# A nanobody against a Maritalea DUF4180 protein

The starting design is a 123-residue nanobody that rests its CDR2 and CDR3 loops against a largely helical face of a DUF4180 domain-containing protein from Maritalea.

Target: MTASDQIYAVPADHPPMAKVGDFMDHIGNAGYEGKTILVLPKSAIDPTFFDLRSGLAGEVTQKLVNYHLKCAIIGDFEAEIKQSNALRDYIYECNRGDYIQFVAHEDEIKL

Starting nanobody: QVQLVESGGGLAQAGGSLRLSCAASGRTFSRYAMAWFRQPPGKEREFVAAGFRYSGGTYYADSVKGRFTISRDNAKNTVYLQMNSLKPEDTAVYYCAATRPFFGFQSELYQYWGQGTQVTVSS

The two are predicted to dock like this:
């Protein structure tokens, strides 16, 4: 558990989540615990998530919205952004919204 | 809620042009990613174009790249699809769609849809 009482944090050594169901286990548990922010380290997320053609990011985002849960994804995304204009735009849009934030460190979360 | 109304469809000759408009009602237009989809006769709805709210980035299906241009006018709460060099395979009902946060190009991920406008391209 992080210092904030609103945060449900997935550990950095969690196996990479590659399917909506993998994320739903944590979304469900966060809701049960009354948490409002899901924190995901990049290491726990399969690269398929960052390929927007896969649809995984969209499905997970929709579940977060439906469950009234916000999300912070923690990691360095510079390499991924350089390889994908769509991901760059997605991250840019997310960081200007109020549901998903991409930050380098947990202390930068502003949800 | 947001309501979307498409217009500008109709009959065009191959090689011609049409400009579709999608008027959004409600205060939330500026918060939404906007896209165009189409449903050709007897086929599933397919992605055409998307425009990002803040970055200004635009993305197109391979079949329309270089011929179609998506744009938006936030002051008028309107998104456009300029369709040039039309081909008979562009015949479809065209739908405007909106979602937030923006998260993909699959139709299943869009929350709000217009009623559609018919585009027919004859040879």

Numbering runs sequentially along each chain rather than following an antibody scheme. All structures here are computed, and every change in binding is a prediction, not a measurement.

CDR2 lies along the target helix spanning Asn85 to Arg96, with hydrogen bonds centred on its acidic Asp89 and Glu93. CDR3 covers the neighbouring surface, from target Leu52 to Val65, and its Arg100 forms a salt bridge with target Asp98. Each variant carries mutations in the nanobody and is compared with the parent, the best design up to that point.

## Phe103→Met

In CDR3, Phe103 rests against target Thr61 and Gln62. With methionine there, predicted affinity is essentially unchanged, and the starting design remains the parent.

Met103 keeps both contacts and adds a backbone hydrogen bond with target Gly58. A flexible hydrophobic chain seems an adequate substitute for the ring.

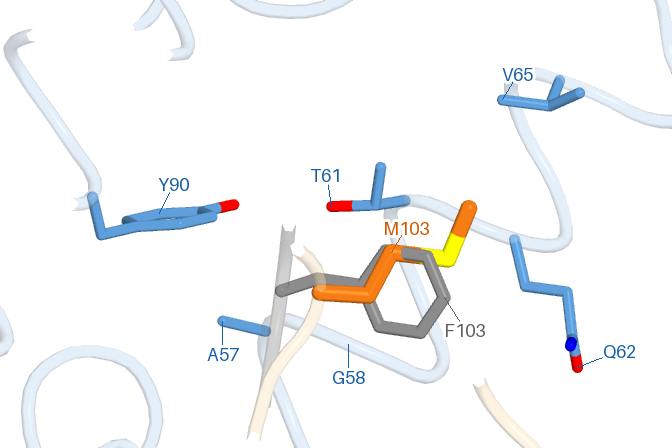
Phe103→Met near target Gly58, Thr61 and Gln62, with the old side chain gray, the new one orange and target residues blue. Dashes in these pictures mark polar contacts in a single prediction; the description keeps to bonds found in a majority of the models.

## Ser55→Thr/Pro101→Leu/Phe105→Tyr

Ser55 of CDR2 hydrogen-bonds to target Asp89 and touches Tyr92. In CDR3, Pro101 meets target Thr61 and Val65, while Phe105 meets Leu52 and Ala86. The variant scores far above the parent and replaces it.

Thr55 preserves the Asp89 bond, Leu101 stays against Val65, and Tyr105 lies on Leu52 and Arg53. The nanobody's unmutated Phe102 gains contact with target Thr61 and Cys94. CDR3 may have settled into a better fit, though no single mutation can be credited.

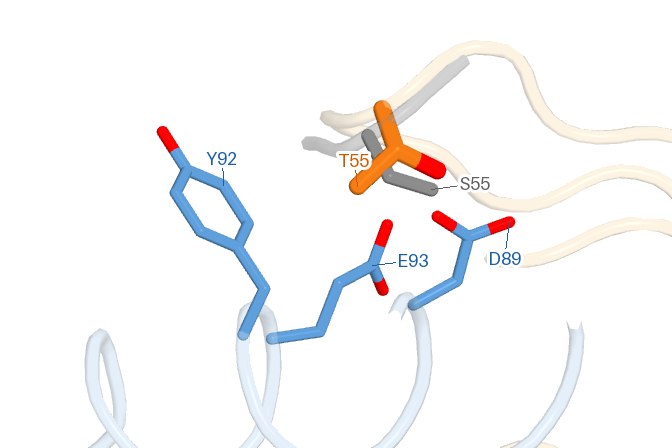
Ser55→Thr beside target Asp89, Tyr92 and Glu93.

## Phe52→Ile/Tyr105→Met/Leu109→Val

Phe52 of CDR2 sits against target Asp89, Tyr90 and Glu93. In CDR3, Tyr105 covers target Leu52 and Arg53, and Leu109 touches Gly58 and Gln62. This combination is predicted to bind much worse and is dropped.

No reliable placement on the target emerges. The replacements are all hydrophobic but smaller, so lost size and shape may matter more than chemical class.

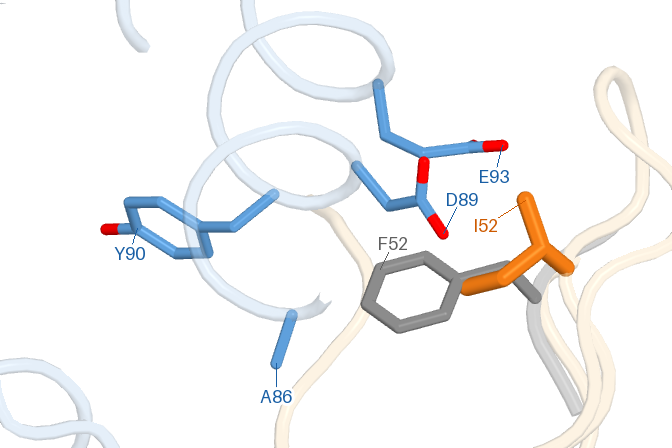
Phe52→Ile with target Ala86, Asp89, Tyr90 and Glu93.

## Phe102→Pro

Phe102 in CDR3 contacts a mostly nonpolar target patch formed by Thr61, Cys94, Tyr99 and Ile100. Predicted affinity increases with proline, and this variant becomes the parent.

Pro102 retains those neighbours and adds target Tyr90. Its compact ring probably fits the patch well, and its restricted backbone may help hold the loop in shape. The gain comes despite a lost backbone hydrogen bond between nanobody Glu108 and target Gln62.

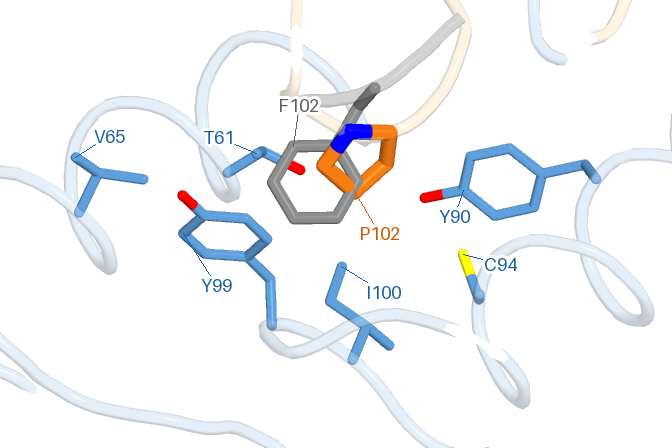
Phe102→Pro among target Thr61, Tyr90, Cys94, Tyr99 and Ile100.

## Thr55→Ile/Pro102→Val/Tyr105→Phe

Thr55 hydrogen-bonds to target Asp89, Pro102 occupies the patch around Tyr90 and Cys94, and Tyr105 lies on Leu52 and Arg53. The variant is expected to be a far weaker binder, so the parent stays.

Its position on the target is uncertain. Removing two hydroxyls and proline's backbone restraint could each contribute, and their effects cannot be separated.

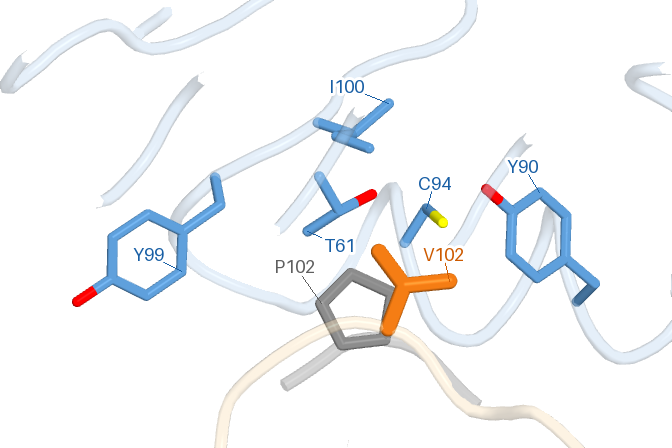
Pro102→Val among target Thr61, Tyr90, Cys94, Tyr99 and Ile100.

## Thr55→Ser

Thr55 touches target Tyr92 and hydrogen-bonds to Asp89 and, through the backbone, Glu93. Restoring serine scores level with the parent, which keeps threonine.

Ser55 makes the same contacts, so the extra methyl group appears unimportant. The earlier triple mutation therefore probably owed its gain to the CDR3 changes.

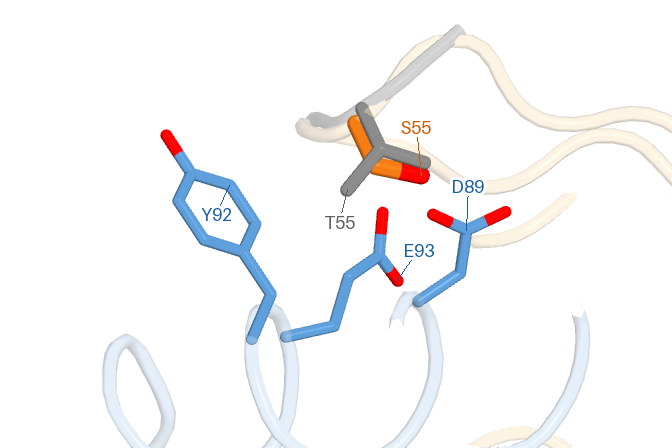
Thr55→Ser beside target Asp89, Tyr92 and Glu93.

## Tyr54→Trp/Pro102→His/Gln106→Thr

Tyr54 of CDR2 lies along target Tyr92, Glu93 and Arg96. Pro102 fills its nonpolar patch, and Gln106 touches the target's loop residue Gly55. Predicted affinity decreases sharply, and the variant is set aside.

Trp54 exchanges Tyr92 for Gly97, and Thr106 has no lasting contact. His102 hydrogen-bonds to Thr61 but loses Cys94, Tyr99 and Ile100. The new bond may be poor compensation for that packing, although any of the mutations could be responsible.

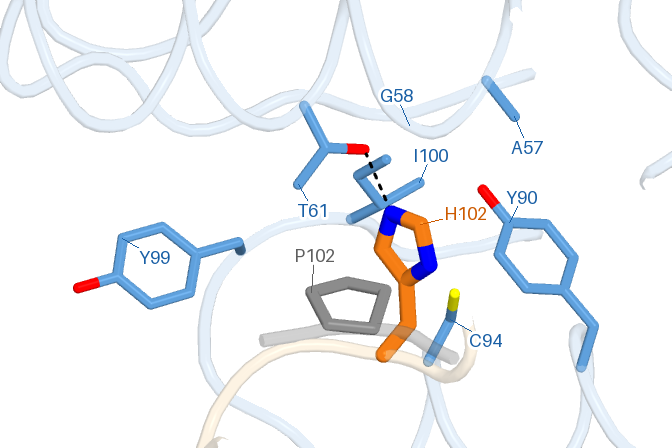
Pro102→His with target Thr61, Tyr90, Cys94, Tyr99 and Ile100.

## Tyr59→Met

Tyr59 of CDR2 packs against target Asn85, Ala86 and Asp89, hydrogen-bonding to Asp89 and to the backbone of the other two. The methionine variant scores far below the parent and is not kept.

Met59 touches only Ala86. The likely cause is the loss of a ring and hydroxyl that together cover the start of the target helix and satisfy its polar groups.

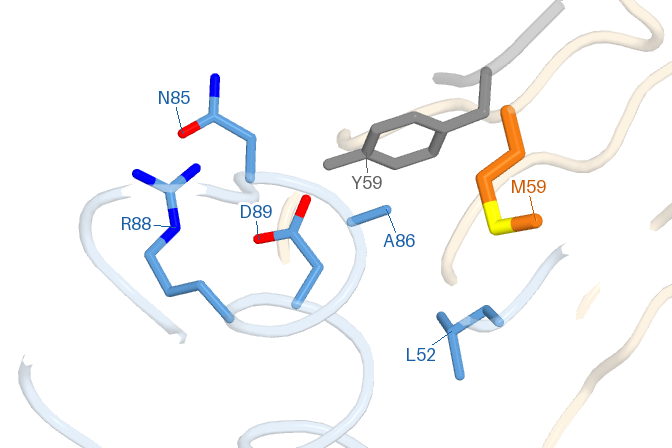
Tyr59→Met near target Asn85, Ala86 and Asp89.

## Glu108→Ser

Glu108 in CDR3 only grazes target Gln62. Serine makes no appreciable difference to predicted binding, and the parent is retained.

Ser108 does form a hydrogen bond to Gln62. At the edge of an interface, such a bond may simply replace one to water.

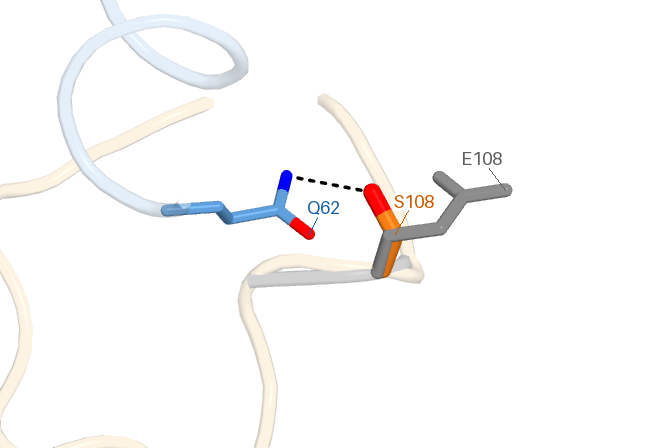
Glu108→Ser beside target Gln62.

## Leu101→His/Tyr105→Phe

Leu101 now leans on target Tyr99, while Tyr105 covers Leu52 and Arg53. The double mutant is predicted to bind much worse and is discarded.

His101 keeps Tyr99 and adds Val65, Phe105 keeps both neighbours, and the nanobody's Phe103 loses a contact with target Leu52. These modest shifts do not explain so large a fall. Histidine's polarity or the missing tyrosine hydroxyl could be involved.

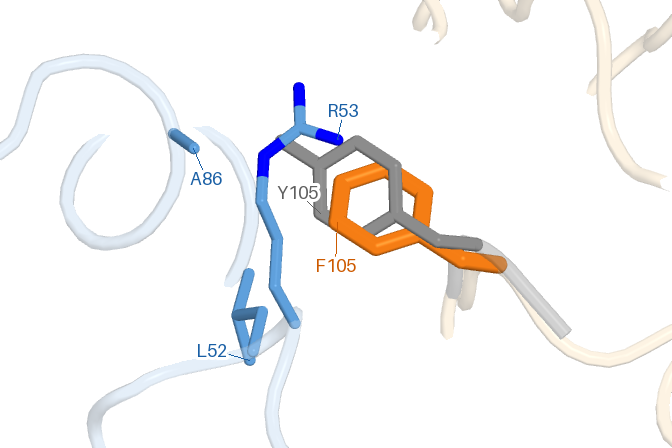
Tyr105→Phe with target Leu52, Arg53 and Ala86.

## Pro102→Gln/Tyr105→Gly/Glu108→Tyr

Within CDR3, Pro102 sits by target Tyr90 and Cys94, Tyr105 by Leu52 and Arg53, and Glu108 just reaches Gln62. A steep decrease in predicted affinity leaves the parent in place.

The complex has no dependable geometry. Losing proline and gaining glycine probably loosens the loop while removing much of its packing surface.

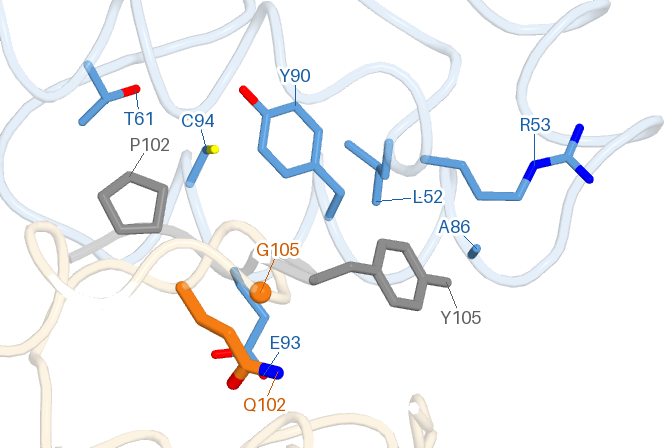
Pro102→Gln/Tyr105→Gly near target Leu52, Arg53, Thr61, Tyr90 and Cys94.

## Arg31→Glu/Gly57→Leu/Tyr105→Lys

Arg31 of CDR1 forms a salt bridge with target Asp98. Gly57 of CDR2 brushes target Asp89, and Tyr105 rests on Leu52 and Arg53. This variant scores far below the parent and goes no further.

How it would dock is unclear. Charge repulsion is plausible, since in the parent's arrangement Glu31 would face Asp98 and Lys105 would approach Arg53. Leu57 would also put a nonpolar group beside an acid.

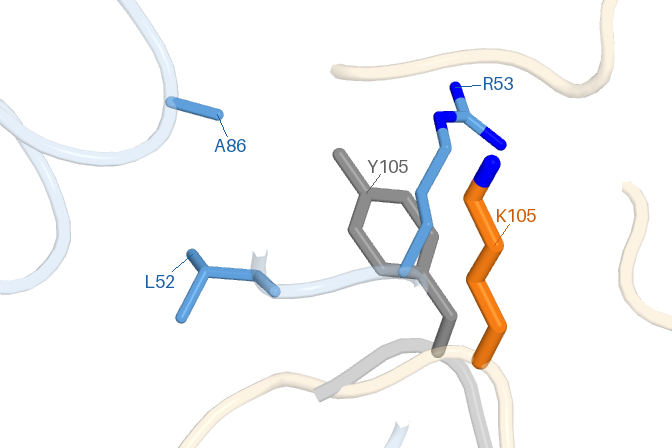
Tyr105→Lys laid onto the parent's pose, with target Leu52, Arg53 and Ala86.

## Phe52→Lys/Tyr54→Thr/Tyr59→Gln

These CDR2 aromatics line one target helix: Phe52 at Asp89, Tyr90 and Glu93, Tyr54 at Tyr92 to Arg96, and Tyr59 at Asn85 to Asp89. Their replacement is expected to give a much weaker binder, and the parent stands.

No trustworthy complex is predicted. Although the helix carries acids, polar side chains, even with a lysine among them, apparently cannot replace the broad contact of the rings.

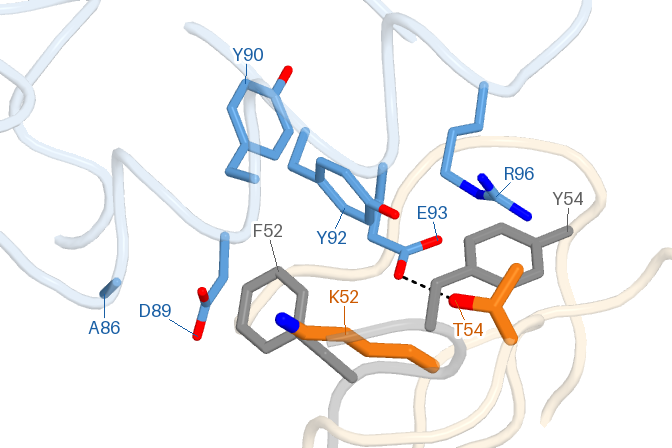
Tyr54→Thr/Phe52→Lys along target Asp89, Tyr90, Tyr92, Glu93 and Arg96.

## Phe103→Ile

In the current parent, Phe103 contacts target Leu52. Predicted affinity decreases with isoleucine, so phenylalanine stays.

Ile103 only skims target Tyr90, and the nanobody's Tyr105 also loses Leu52. New contacts from nanobody Tyr59 to target Leu52 and Arg53 do not make up the difference. Since methionine was tolerated in the starting design, short reach or branching near the backbone is a likelier problem than the missing ring.

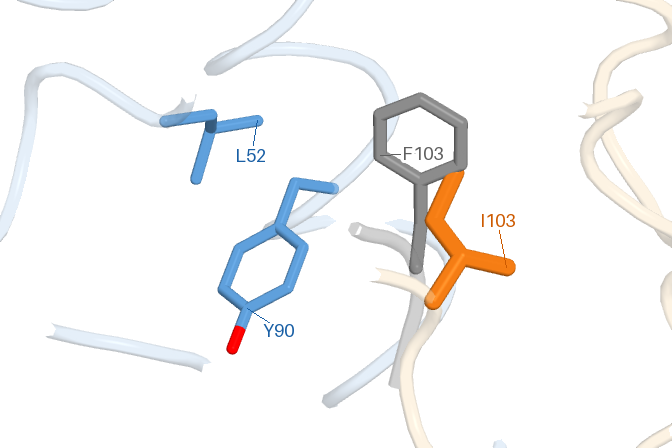
Phe103→Ile with target Leu52 and Tyr90.

## Phe52→Gly/Leu101→Pro/Tyr105→Pro

Phe52 contacts target Asp89, Tyr90 and Glu93, Leu101 contacts Tyr99, and Tyr105 contacts Leu52 and Arg53. The variant is predicted to bind far worse and is not carried forward.

It finds no convincing position on the target. Both loops lose an aromatic side chain, and the added prolines may distort CDR3, although the starting design accommodated Pro101.

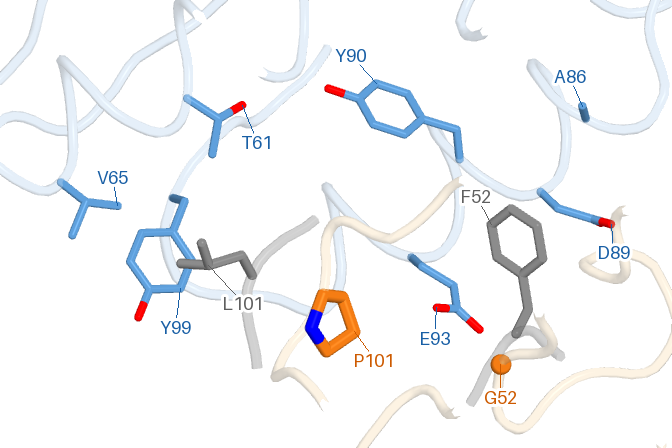
Phe52→Gly/Leu101→Pro laid onto the parent's pose, near target Asp89, Tyr90, Glu93 and Tyr99.

## Gly57→Asn/Gly104→Ala

Gly57 makes only glancing contact with target Asp89, and Gly104 in CDR3 has no consistent partner. The pair scores above the parent and takes its place.

Asn57 lies against Asp89 and hydrogen-bonds to it, a natural pairing of amide and carboxylate. Ala104 still has no regular contact but may stiffen CDR3, where Leu101 shifts from target Tyr99 to Gly58, Thr61 and Gln62. Either mutation, or both, could account for the gain.

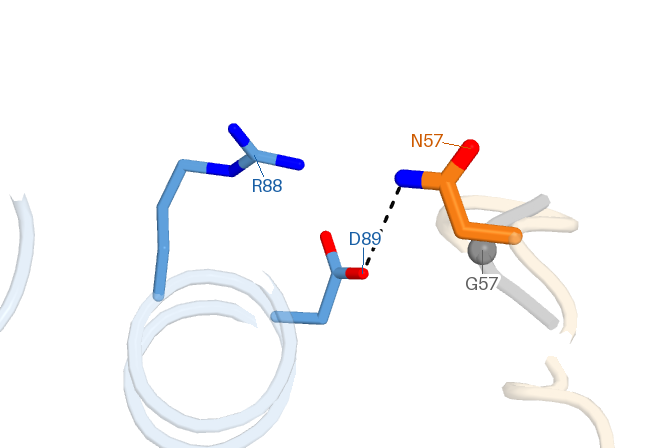
Gly57→Asn beside target Arg88 and Asp89.

## Tyr59→Thr

Tyr59 still hydrogen-bonds to target Asp89 and to the backbone of Asn85 and Ala86. The threonine variant is expected to be a weaker binder, and tyrosine is retained.

Thr59 scarcely reaches Ala86, and the nanobody's Thr55 loses its bond to Asp89. Together with the methionine result, this suggests that the site needs a hydroxyl held at the end of a long, rigid side chain.

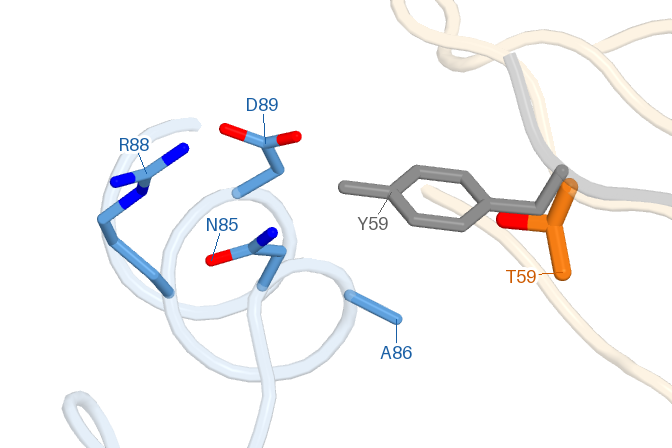
Tyr59→Thr near target Asn85, Ala86 and Asp89.

## The resulting design

The best design carries Ser55→Thr/Gly57→Asn/Pro101→Leu/Phe102→Pro/Gly104→Ala/Phe105→Tyr. It is predicted to bind far better than the start, with a confidently modelled interface.

Final nanobody: QVQLVESGGGLAQAGGSLRLSCAASGRTFSRYAMAWFRQPPGKEREFVAAGFRYTGNTYYADSVKGRFTISRDNAKNTVYLQMNSLKPEDTAVYYCAATRLPFAYQSELYQYWGQGTQVTVSS

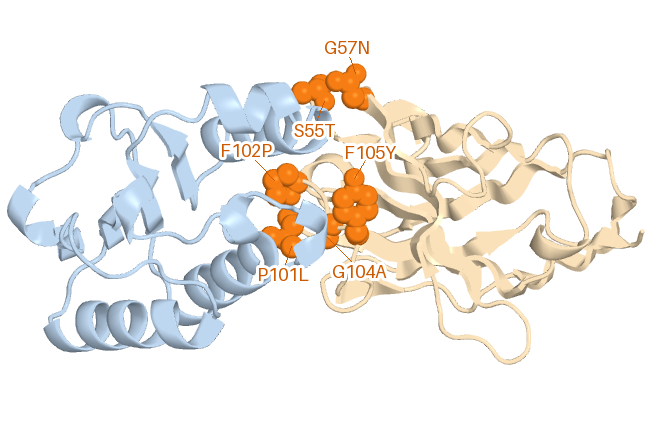
The whole final complex, with the target pale blue, the nanobody pale orange and side chains that differ from the start as orange spheres.

## What the target wants

Along the target helix bearing Asp89 and Glu93, the predictions favor aromatic packing combined with hydrogen-bond donors. Nanobody Tyr59 has the clearest support, as both single replacements lower predicted affinity. Serine or threonine at 55 and asparagine at 57 complement Asp89. Phe52 and Tyr54 seem worth keeping, though they were changed only in combinations.

In CDR3, the predictions favor proline at 102 against target Tyr90 and Cys94, and phenylalanine over isoleucine at 103. With less direct evidence, they favor leucine at 101, alanine at 104 and tyrosine at 105, the last covering target Leu52 and Arg53. Nanobody Gln106 and Leu109 complete the interface, while position 108 accepts glutamate or serine.

The predicted losses caution against shrinking the interface aromatics, trading nonpolar packing for polar side chains, and placing like charges opposite target Asp98 or Arg53. An added hydrogen bond alone is no assurance of better predicted binding.